Interviewer: The target is a methyltransferase type 12 domain-containing protein from Candidatus Thioglobus, possibly one domain of it: MIDIGCGVSILADNLLAKGFNNISLLELSTIALETLKHRLKKSADKLTLYNENILDFESDSTFKLWHDRAVFHFLTDPKDQQTYLQKLDQYLQKDGLFLLATFSPDGPKECSKLNIVQYDQTKICNLLGDKFSLIKTLNEKHPHPNGSIQSFNYFLFQKTK

The starting binder is a nanobody, numbered sequentially rather than by an antibody scheme: QVQLQESGGGLEQAGDSLRLSCAASGLTFIYYDSGWFRQAPGKEREFVAYISDVLDNIYYTNSVKGRFTISRDNAKNTVYLQMNSLKPEDTAVYYCARDVLRPLFGPGDDWEYWGQGTQVTVSS

Here is the predicted structure of the unmutated complex.
Amino acid sequence: MIDIGCGVSILADNLLAKGFNNISLLELSTIALETLKHRLKKSADKLTLYNENILDFESDSTFKLWHDRAVFHFLTDPKDQQTYLQKLDQYLQKDGLFLLATFSPDGPKECSKLNIVQYDQTKICNLLGDKFSLIKTLNEKHPHPNGSIQSFNYFLFQKTK
Amino acid sequence: QVQLQESGGGLEQAGDSLRLSCAASGLTFIYYDSGWFRQAPGKEREFVAYISDVLDNIYYTNSVKGRFTISRDNAKNTVYLQMNSLKPEDTAVYYCARDVLRPLFGPGDDWEYWGQGTQVTVSS
């Protein structure tokens, strides 16, 4: 699997603790990756790390799962959205799963003072086109430490072509 | 519609082995995760094991690790639980379950599809 824009997330920690293998992380921030490596110590040797921008991502590998939690929605320029989708199509295996989490239309319009694009099912399905089949959706509300509520939509797609 | 059917339950002696099967029909794609749960009389349903093709991962609850083995036959759309070195505390109704994304949500019992259950009884 690949996790897009892992940041300082503990997802890799949790997956390693469950005995998962074949975990790749893509992160633009060198500082975020060094923090993660310091936290995981020797367990970080089990990870494949890409210190790259998703829009310029290159790999000799393909993936069965492409996980993106709150990274795609920072791409506000349609050209950047299309570049991301080209990388997704190139590196996600046929029959592979694309798990995407974004702010929902009733959620925030910004994250960390940066603009984001909100997605509902209609908007994301129109953007992905007929190469992807929607399998499952989930809406989740998270209390933010600042007192606001973050409403997320999770979309699970299967690549069918 | 998705349907799950467990089979292979029965009465066994402590130390014996038993294999449970779960046949699935009506699945529309190949990436369903498969799980086993059990419920002893008067207790809450508890997680036993899962297998995920998405992350190439198998996970067991601690009380069965080393004794139970989960496996699958994709051609038959069937998942198995091989139960070795049975103990009286393994006595329960065993349920199979199917869902997607379970490695990311953990071992909770909020799976999407469930079988009807099969009784396993282990006498001392």
């Amino acid at each position: 699997m690949i996790d897009i824009g892992c940041g300082v997330s503990i997802l890799a920690d949790n997956l390693l603790a469950k005995g998962f293998n074949n975990i790749s992380l893509l992160e633009l921030s060198t500082i975020a990756l060094e923090t993660l490596k310091h936290r995981l110590k020797k367990s970080a040797d089990k990870l494949t790390l890409y210190n790259e921008n998703i829009l310029d991502f290159e790999s000799d590998s393909t993936f069965k799962l492409w996980h993106d939690r709150a990274v795609f929605h920072f791409l506000t320029d349609p050209k950047d959205q299309q570049t991301y989708l080209q990388k997704l199509d190139q590196y996600l295996q046929k029959d592979g799963l694309f798990l995407l989490a974004t702010f929902s239309p009733d959620g925030p319009k910004e994250c960390s003072k940066l603009n984001i694009v909100q997605y509902d099912q209609t908007k994301i399905c129109n953007l992905l086109g007929d190469k992807f089949s929607l399998i499952k959706t989930l809406n989740e509300k998270h209390p933010h430490p600042n007192g606001s509520i973050q409403s997320f939509n999770y979309f699970l797609f299967q690549k069918t072509k | 519609q998705v349907q799950l059917q467990e089979s292979g339950g029965g009465l066994e002696q402590a130390g014996d082995s038993l294999r449970l099967s779960c046949a699935a029909s009506g699945l529309t794609f190949i990436y369903y995760d498969s799980g086993w749960f059990r419920q002893a009389p008067g207790k809450e349903r508890e997680f036993v094991a899962y297998i995920s093709d998405v992350l190439d991962n198998i996970y067991y609850t601690n009380s069965v690790k080393g004794r139970f083995t989960i496996s699958r036959d994709n051609a038959k759309n069937t998942v198995y639980l091989q139960m070795n070195s049975l103990k009286p505390e393994d006595t329960a109704v065993y349920y199979c379950a199917r869902d997607v994304l379970r490695p990311l949500f953990g071992p909770g019992d909020d799976w999407e599809y469930w079988g009807q259950g099969t009784q396993v009884t282990v006498s001392s």

Where does it sit?

Designer: Its three CDR loops cover a hydrophobic patch that includes target M1, L15, F20, L65, L97 and L99, with D95, K136 and Q158 around the edge. All structures and binding outcomes here are computed, and none has been measured.

Interviewer: What does Y50F/N57S/P103F do?

Designer: It is predicted to bind better and becomes the parent sequence. In CDR3, P103 touches only target F20, whereas phenylalanine also reaches M1, L15 and L65. In CDR2, F50 settles against target F20, and S57 adds a hydrogen bond to the N21 backbone. Binder D99 loses its salt bridge to target K136. Greater hydrophobic burial probably helps, though the edits share the credit.

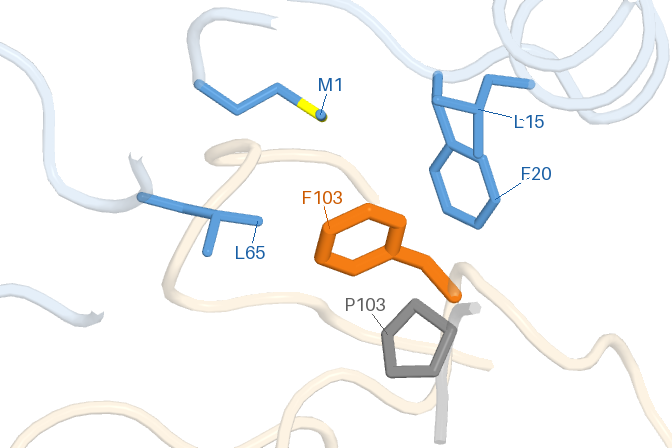
P103F beside target M1, L15, F20 and L65, with the old side chain gray, the new one orange and target residues blue. Dashes in these pictures mark polar contacts in a single prediction; some don't hold up in repeat predictions, and the text doesn't count them.

Interviewer: And I30N/L55V/G106V?

Designer: That combination is predicted to bind worse. N30 gives up isoleucine's packing on target D95, and V55 keeps target M1 and F20 but loses a backbone hydrogen bond to N22. V106 gains one to target K18, which apparently does not compensate.

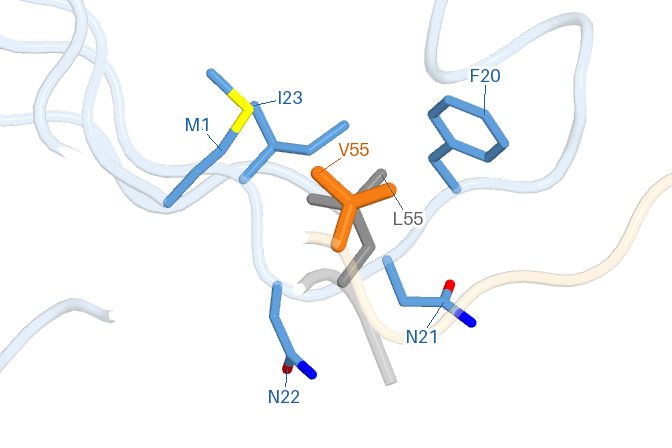
L55V with target M1, F20, N21, N22 and I23.

Interviewer: What about L101F, in CDR3?

Designer: It is predicted to be deleterious. Leucine rests on target L65 and L97, while the phenylalanine variant cannot be placed reliably. A rigid ring may fit poorly against these strand residues.

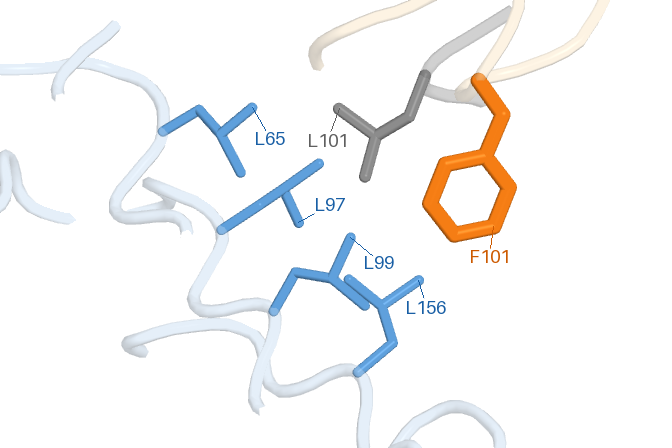
L101F laid onto the parent's pose, with target L65, L97, L99 and L156.

Interviewer: How does F29V fare in CDR1?

Designer: It is predicted to bind better, so we keep it. Phenylalanine contacts only target I135 in this parent, but valine also meets L97 and Q158. The compact side chain may let the loop sit closer.

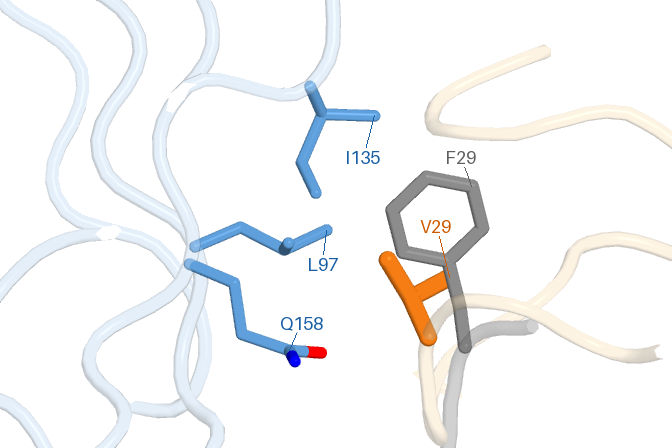
F29V with target L97, I135 and Q158.

Interviewer: The next step is F103W.

Designer: The variant is predicted to bind far worse. Tryptophan reaches target H67 and L99 but leaves M1 and F20, and binder L101 comes off target L65 and L97. The larger ring seems to disturb its neighbor's seating.

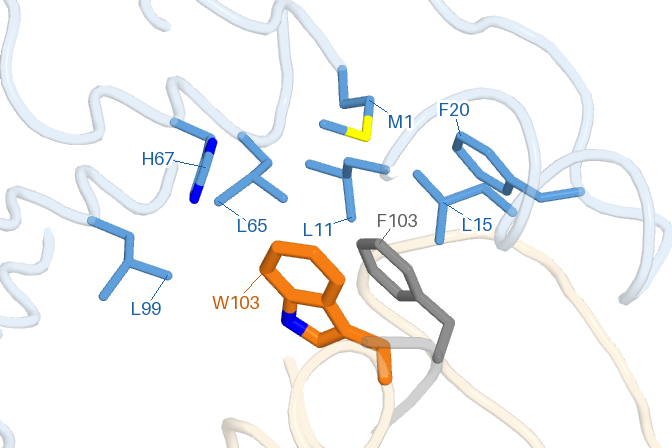
F103W with target M1, L15, F20, L65, H67 and L99.

Interviewer: What happens with I58T?

Designer: It is predicted to be neutral, and the parent sequence stays. This CDR2 isoleucine has no lasting target contact, and threonine only grazes target K18 and F20, so there seems little to gain or lose.

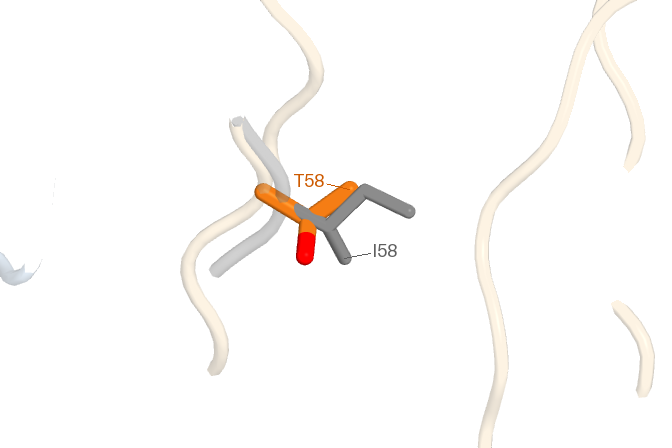
I58T, with no target residue close enough to draw.

Interviewer: And V29F/F50Y/F103L?

Designer: Together they are predicted to be strongly deleterious. L103 touches target K18 and F20 but abandons M1, L15 and L65. F29 loses target L97 and Q158, while Y50 still lies on F20. The hydrogen bonds to target N21 and N22 also go. No single edit can take the blame.

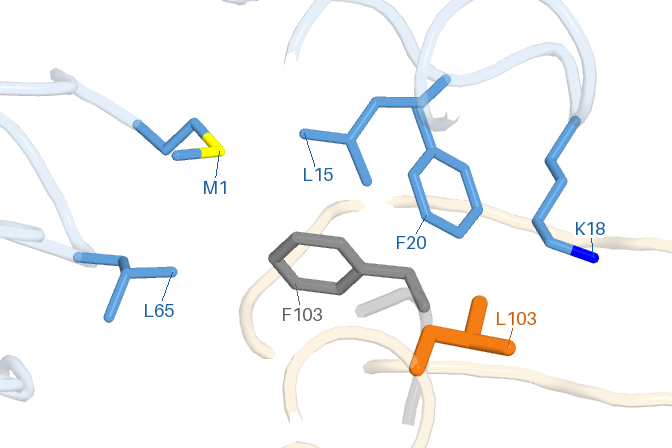
F103L with target M1, L15, K18, F20 and L65.

Interviewer: What about T28R/V29F/F103L?

Designer: This too is predicted to bind far worse. In CDR1, T28 brushes target Q158, whereas arginine finds no stable partner. F29 retains only target I135, and L103 only target F20. Both steps share V29F/F103L, which makes that pair suspect without isolating leucine's effect.

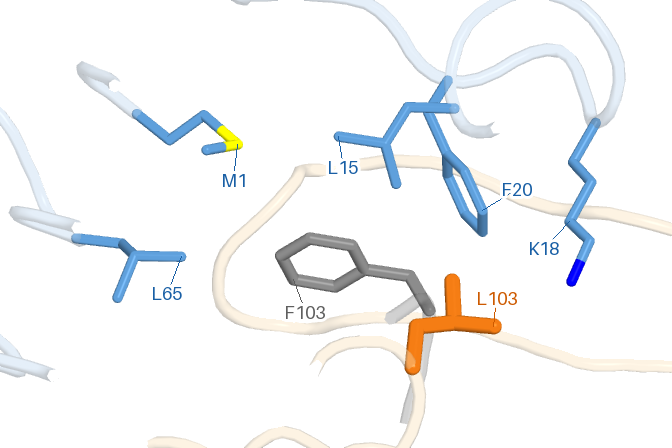
F103L in this combination, with target M1, L15, K18, F20 and L65.

Interviewer: What does L101W do?

Designer: It is predicted to be strongly deleterious. Leucine now nestles among target L65, L97 and L99, and tryptophan leaves the binder's position uncertain. Crowding is a plausible cause.

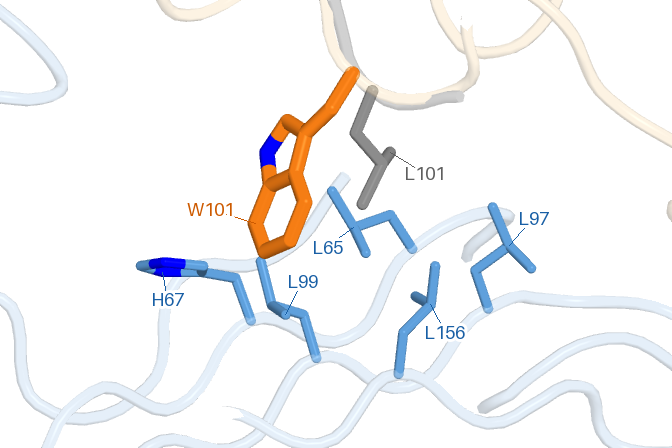
L101W laid onto the parent's pose, with target L65, H67, L97, L99 and L156.

Interviewer: And L101F, now with V29 present?

Designer: It is predicted to bind far worse. Leucine's packing on the target leucines again gives way to an unreliable placement. Hydrophobicity alone seems insufficient here, and shape probably matters.

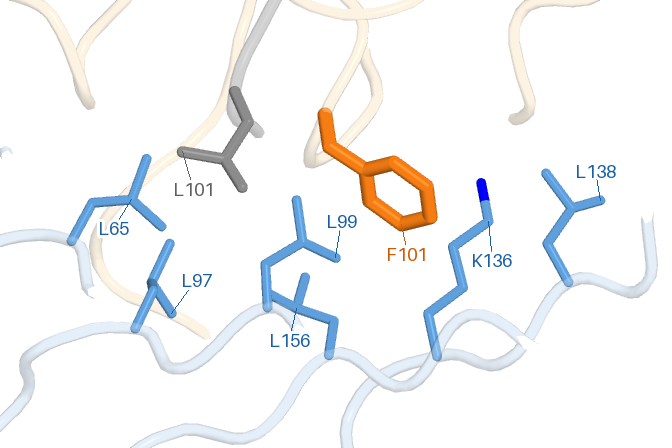
L101F with target L65, L97, L99, K136, L138 and L156.

Interviewer: How about I58T/Y59F/P107L?

Designer: These edits are predicted to be beneficial and enter the parent sequence. In CDR2, F59 keeps tyrosine's contact with target F20 and adds K18. In CDR3, L107 also lies against target K18, where proline had no steady contact. Lysine's hydrocarbon stem can be a good packing surface. T58 only skims the target and was neutral alone, so the other edits likely matter more.

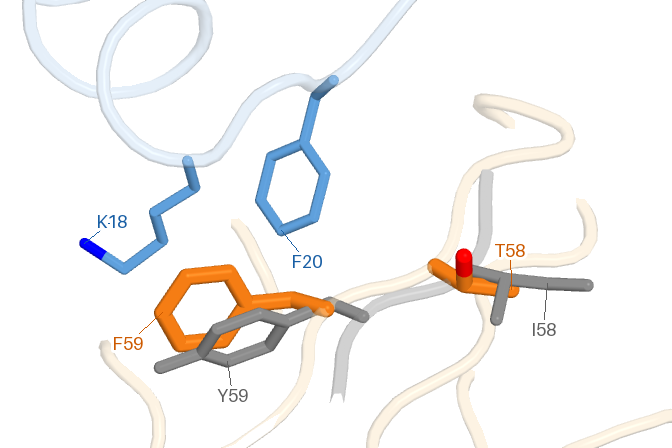
Y59F and I58T with target K18 and F20.

Interviewer: What follows from L107V?

Designer: The design is predicted to bind worse. Leucine's contact with target K18 disappears, probably because valine is too short to reach it.

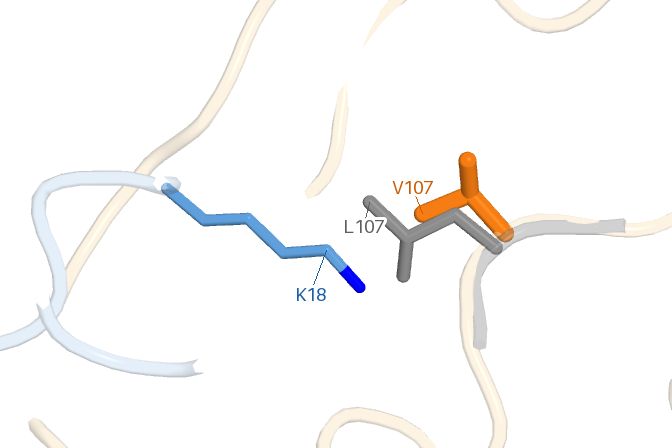
L107V with target K18.

Interviewer: And L55E/F59Y/V100K?

Designer: That set is predicted to bind far worse. In the parent, L55 covers target M1 and F20, F59 covers K18 and F20, and V100 touches L156. The variant has no dependable placement. Putting charges against hydrophobic residues could be costly, but the edits cannot be separated.

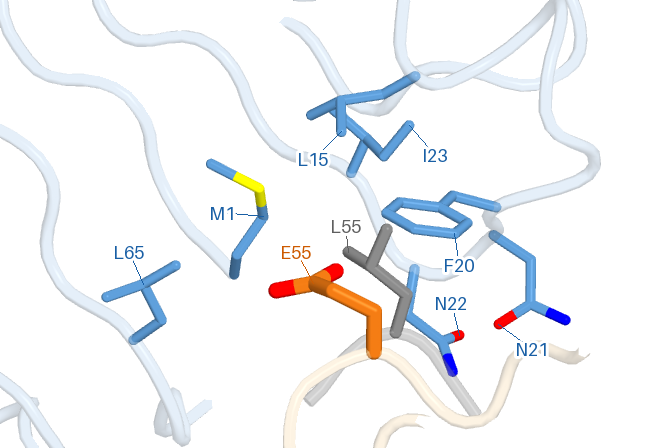
L55E with target M1, L15, F20, N22 and L65.

Interviewer: How does L101W fare in the current parent?

Designer: It is again predicted to be strongly deleterious. Leucine sits on target L65, L97 and L99, and no trustworthy arrangement emerges with tryptophan. Changes elsewhere have apparently made no room for a ring.

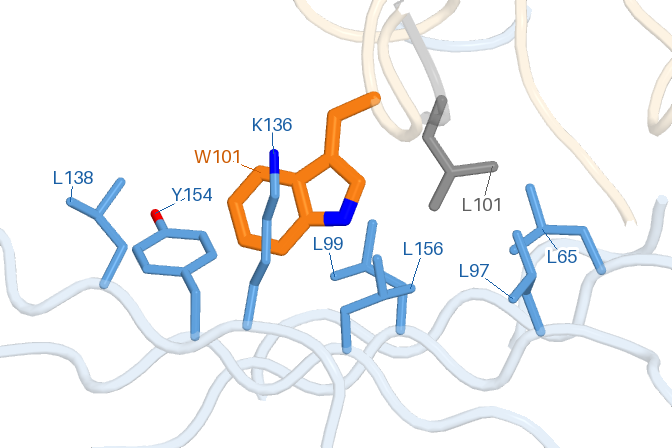
L101W with target L65, L97, L99, Y154 and L156.

Interviewer: What about S57G?

Designer: With glycine, the binder is predicted to bind worse. Serine packs on target F20 and hydrogen-bonds to the N21 backbone, while glycine merely brushes G19 and F20. Binder L55 also loses its bond to target N22, and binder F59 slips off F20. Serine may therefore steady the whole loop.

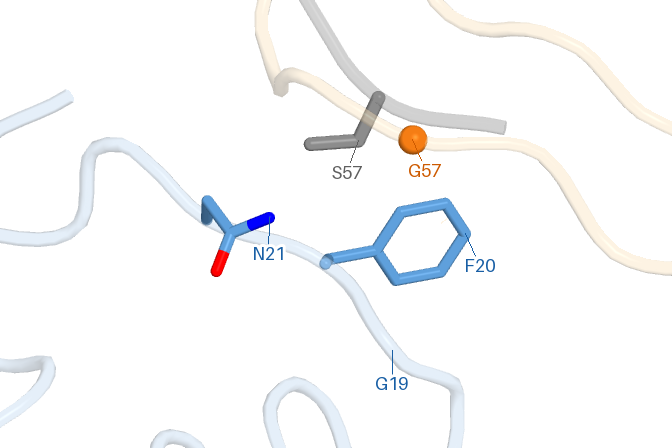
S57G with target G19, F20 and N21.

Interviewer: And I30T, in CDR1?

Designer: It is predicted to bind better and is carried forward. Isoleucine only packs on target D95. Threonine keeps that contact, hydrogen-bonds to D95 and adds a backbone hydrogen bond to target Q158, while binder Y31 gains contact with D95. A hydroxyl on a similarly branched side chain seems well suited to this acidic edge.

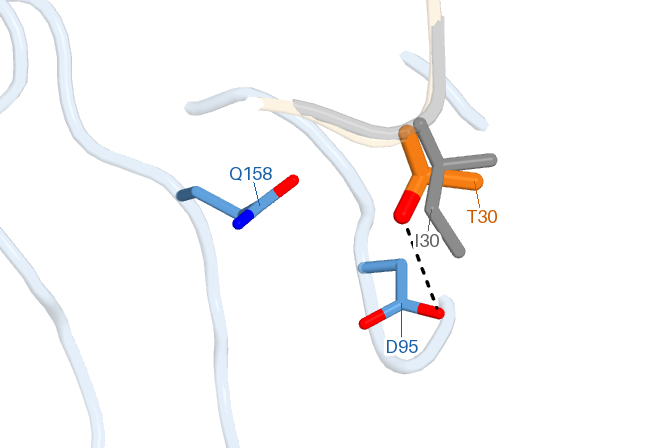
I30T with target D95 and Q158.

Interviewer: What does Y31K/F50I/L55R do?

Designer: It is predicted to be strongly deleterious. In the parent, Y31 lies across target K64, D95 and G96 and hydrogen-bonds to Q93, while F50 and L55 cover target F20. The variant cannot be positioned with confidence. Lost aromatic surface and new positive charges near target K64 or the hydrophobic patch may all contribute.

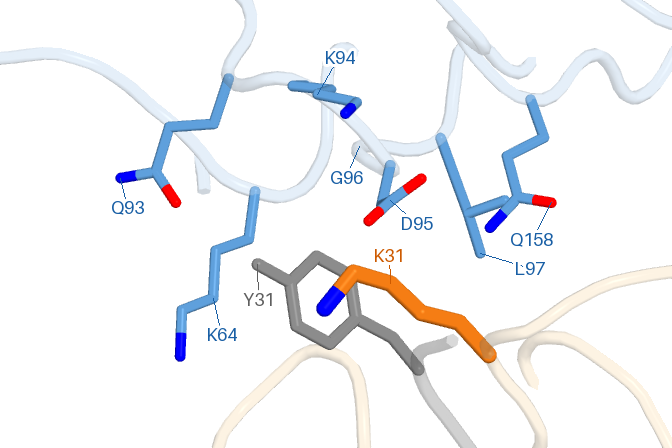
Y31K with target K64, Q93, D95, G96 and L97.

Interviewer: And L107R?

Designer: Arginine there is predicted to bind worse. Leucine packs on target K18, but arginine makes no persistent contact. It is long enough, so repulsion between like charges may be the reason.

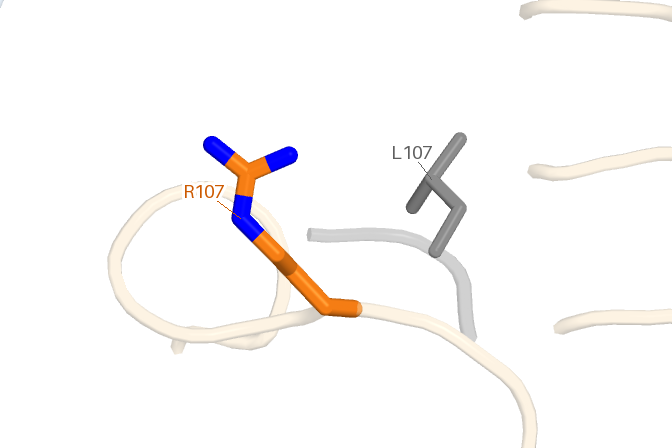
L107R with the old binder laid onto the new pose and no target residue close enough to draw.

Interviewer: Which design comes out best overall?

Designer: The one carrying F29V/I30T/Y50F/N57S/I58T/Y59F/P103F/P107L, which is predicted to bind far better than the start, with a confidently modelled interface: QVQLQESGGGLEQAGDSLRLSCAASGLTVTYYDSGWFRQAPGKEREFVAFISDVLDSTFYTNSVKGRFTISRDNAKNTVYLQMNSLKPEDTAVYYCARDVLRFLFGLGDDWEYWGQGTQVTVSS

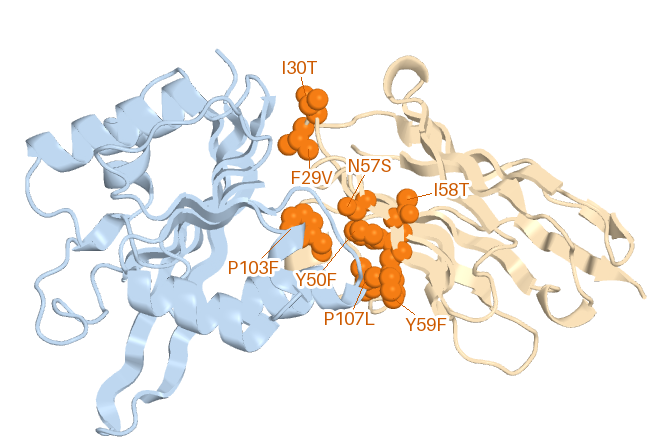
The whole final complex, with the target pale blue, the binder pale orange and side chains that differ from the start as orange spheres.

Interviewer: So what does this target want from a binder?

Designer: The predictions favor a closely fitted hydrophobic center. That means binder L101 on target L65, L97 and L99, and binder F103 among target M1, L15, F20 and L65. Binder F50, L55 and F59 surround target F20, although none was changed alone, and binder L107 reaches target K18.

At the rim, they favor compact V29 and the small hydroxyl side chains of T30 and S57, which bond to target D95 and the N21 backbone. The final model also has binder Y31 bonding to target Q93, and salt bridges from binder D56 and E112 to target K64 and K136.

They disfavor aromatic rings at binder positions 29 and 101, tryptophan at 103, glycine at 57, and valine or arginine at 107. Leucine at 103 and charges at 31, 55 or 100 also look unfavorable, but that evidence comes only from combined edits.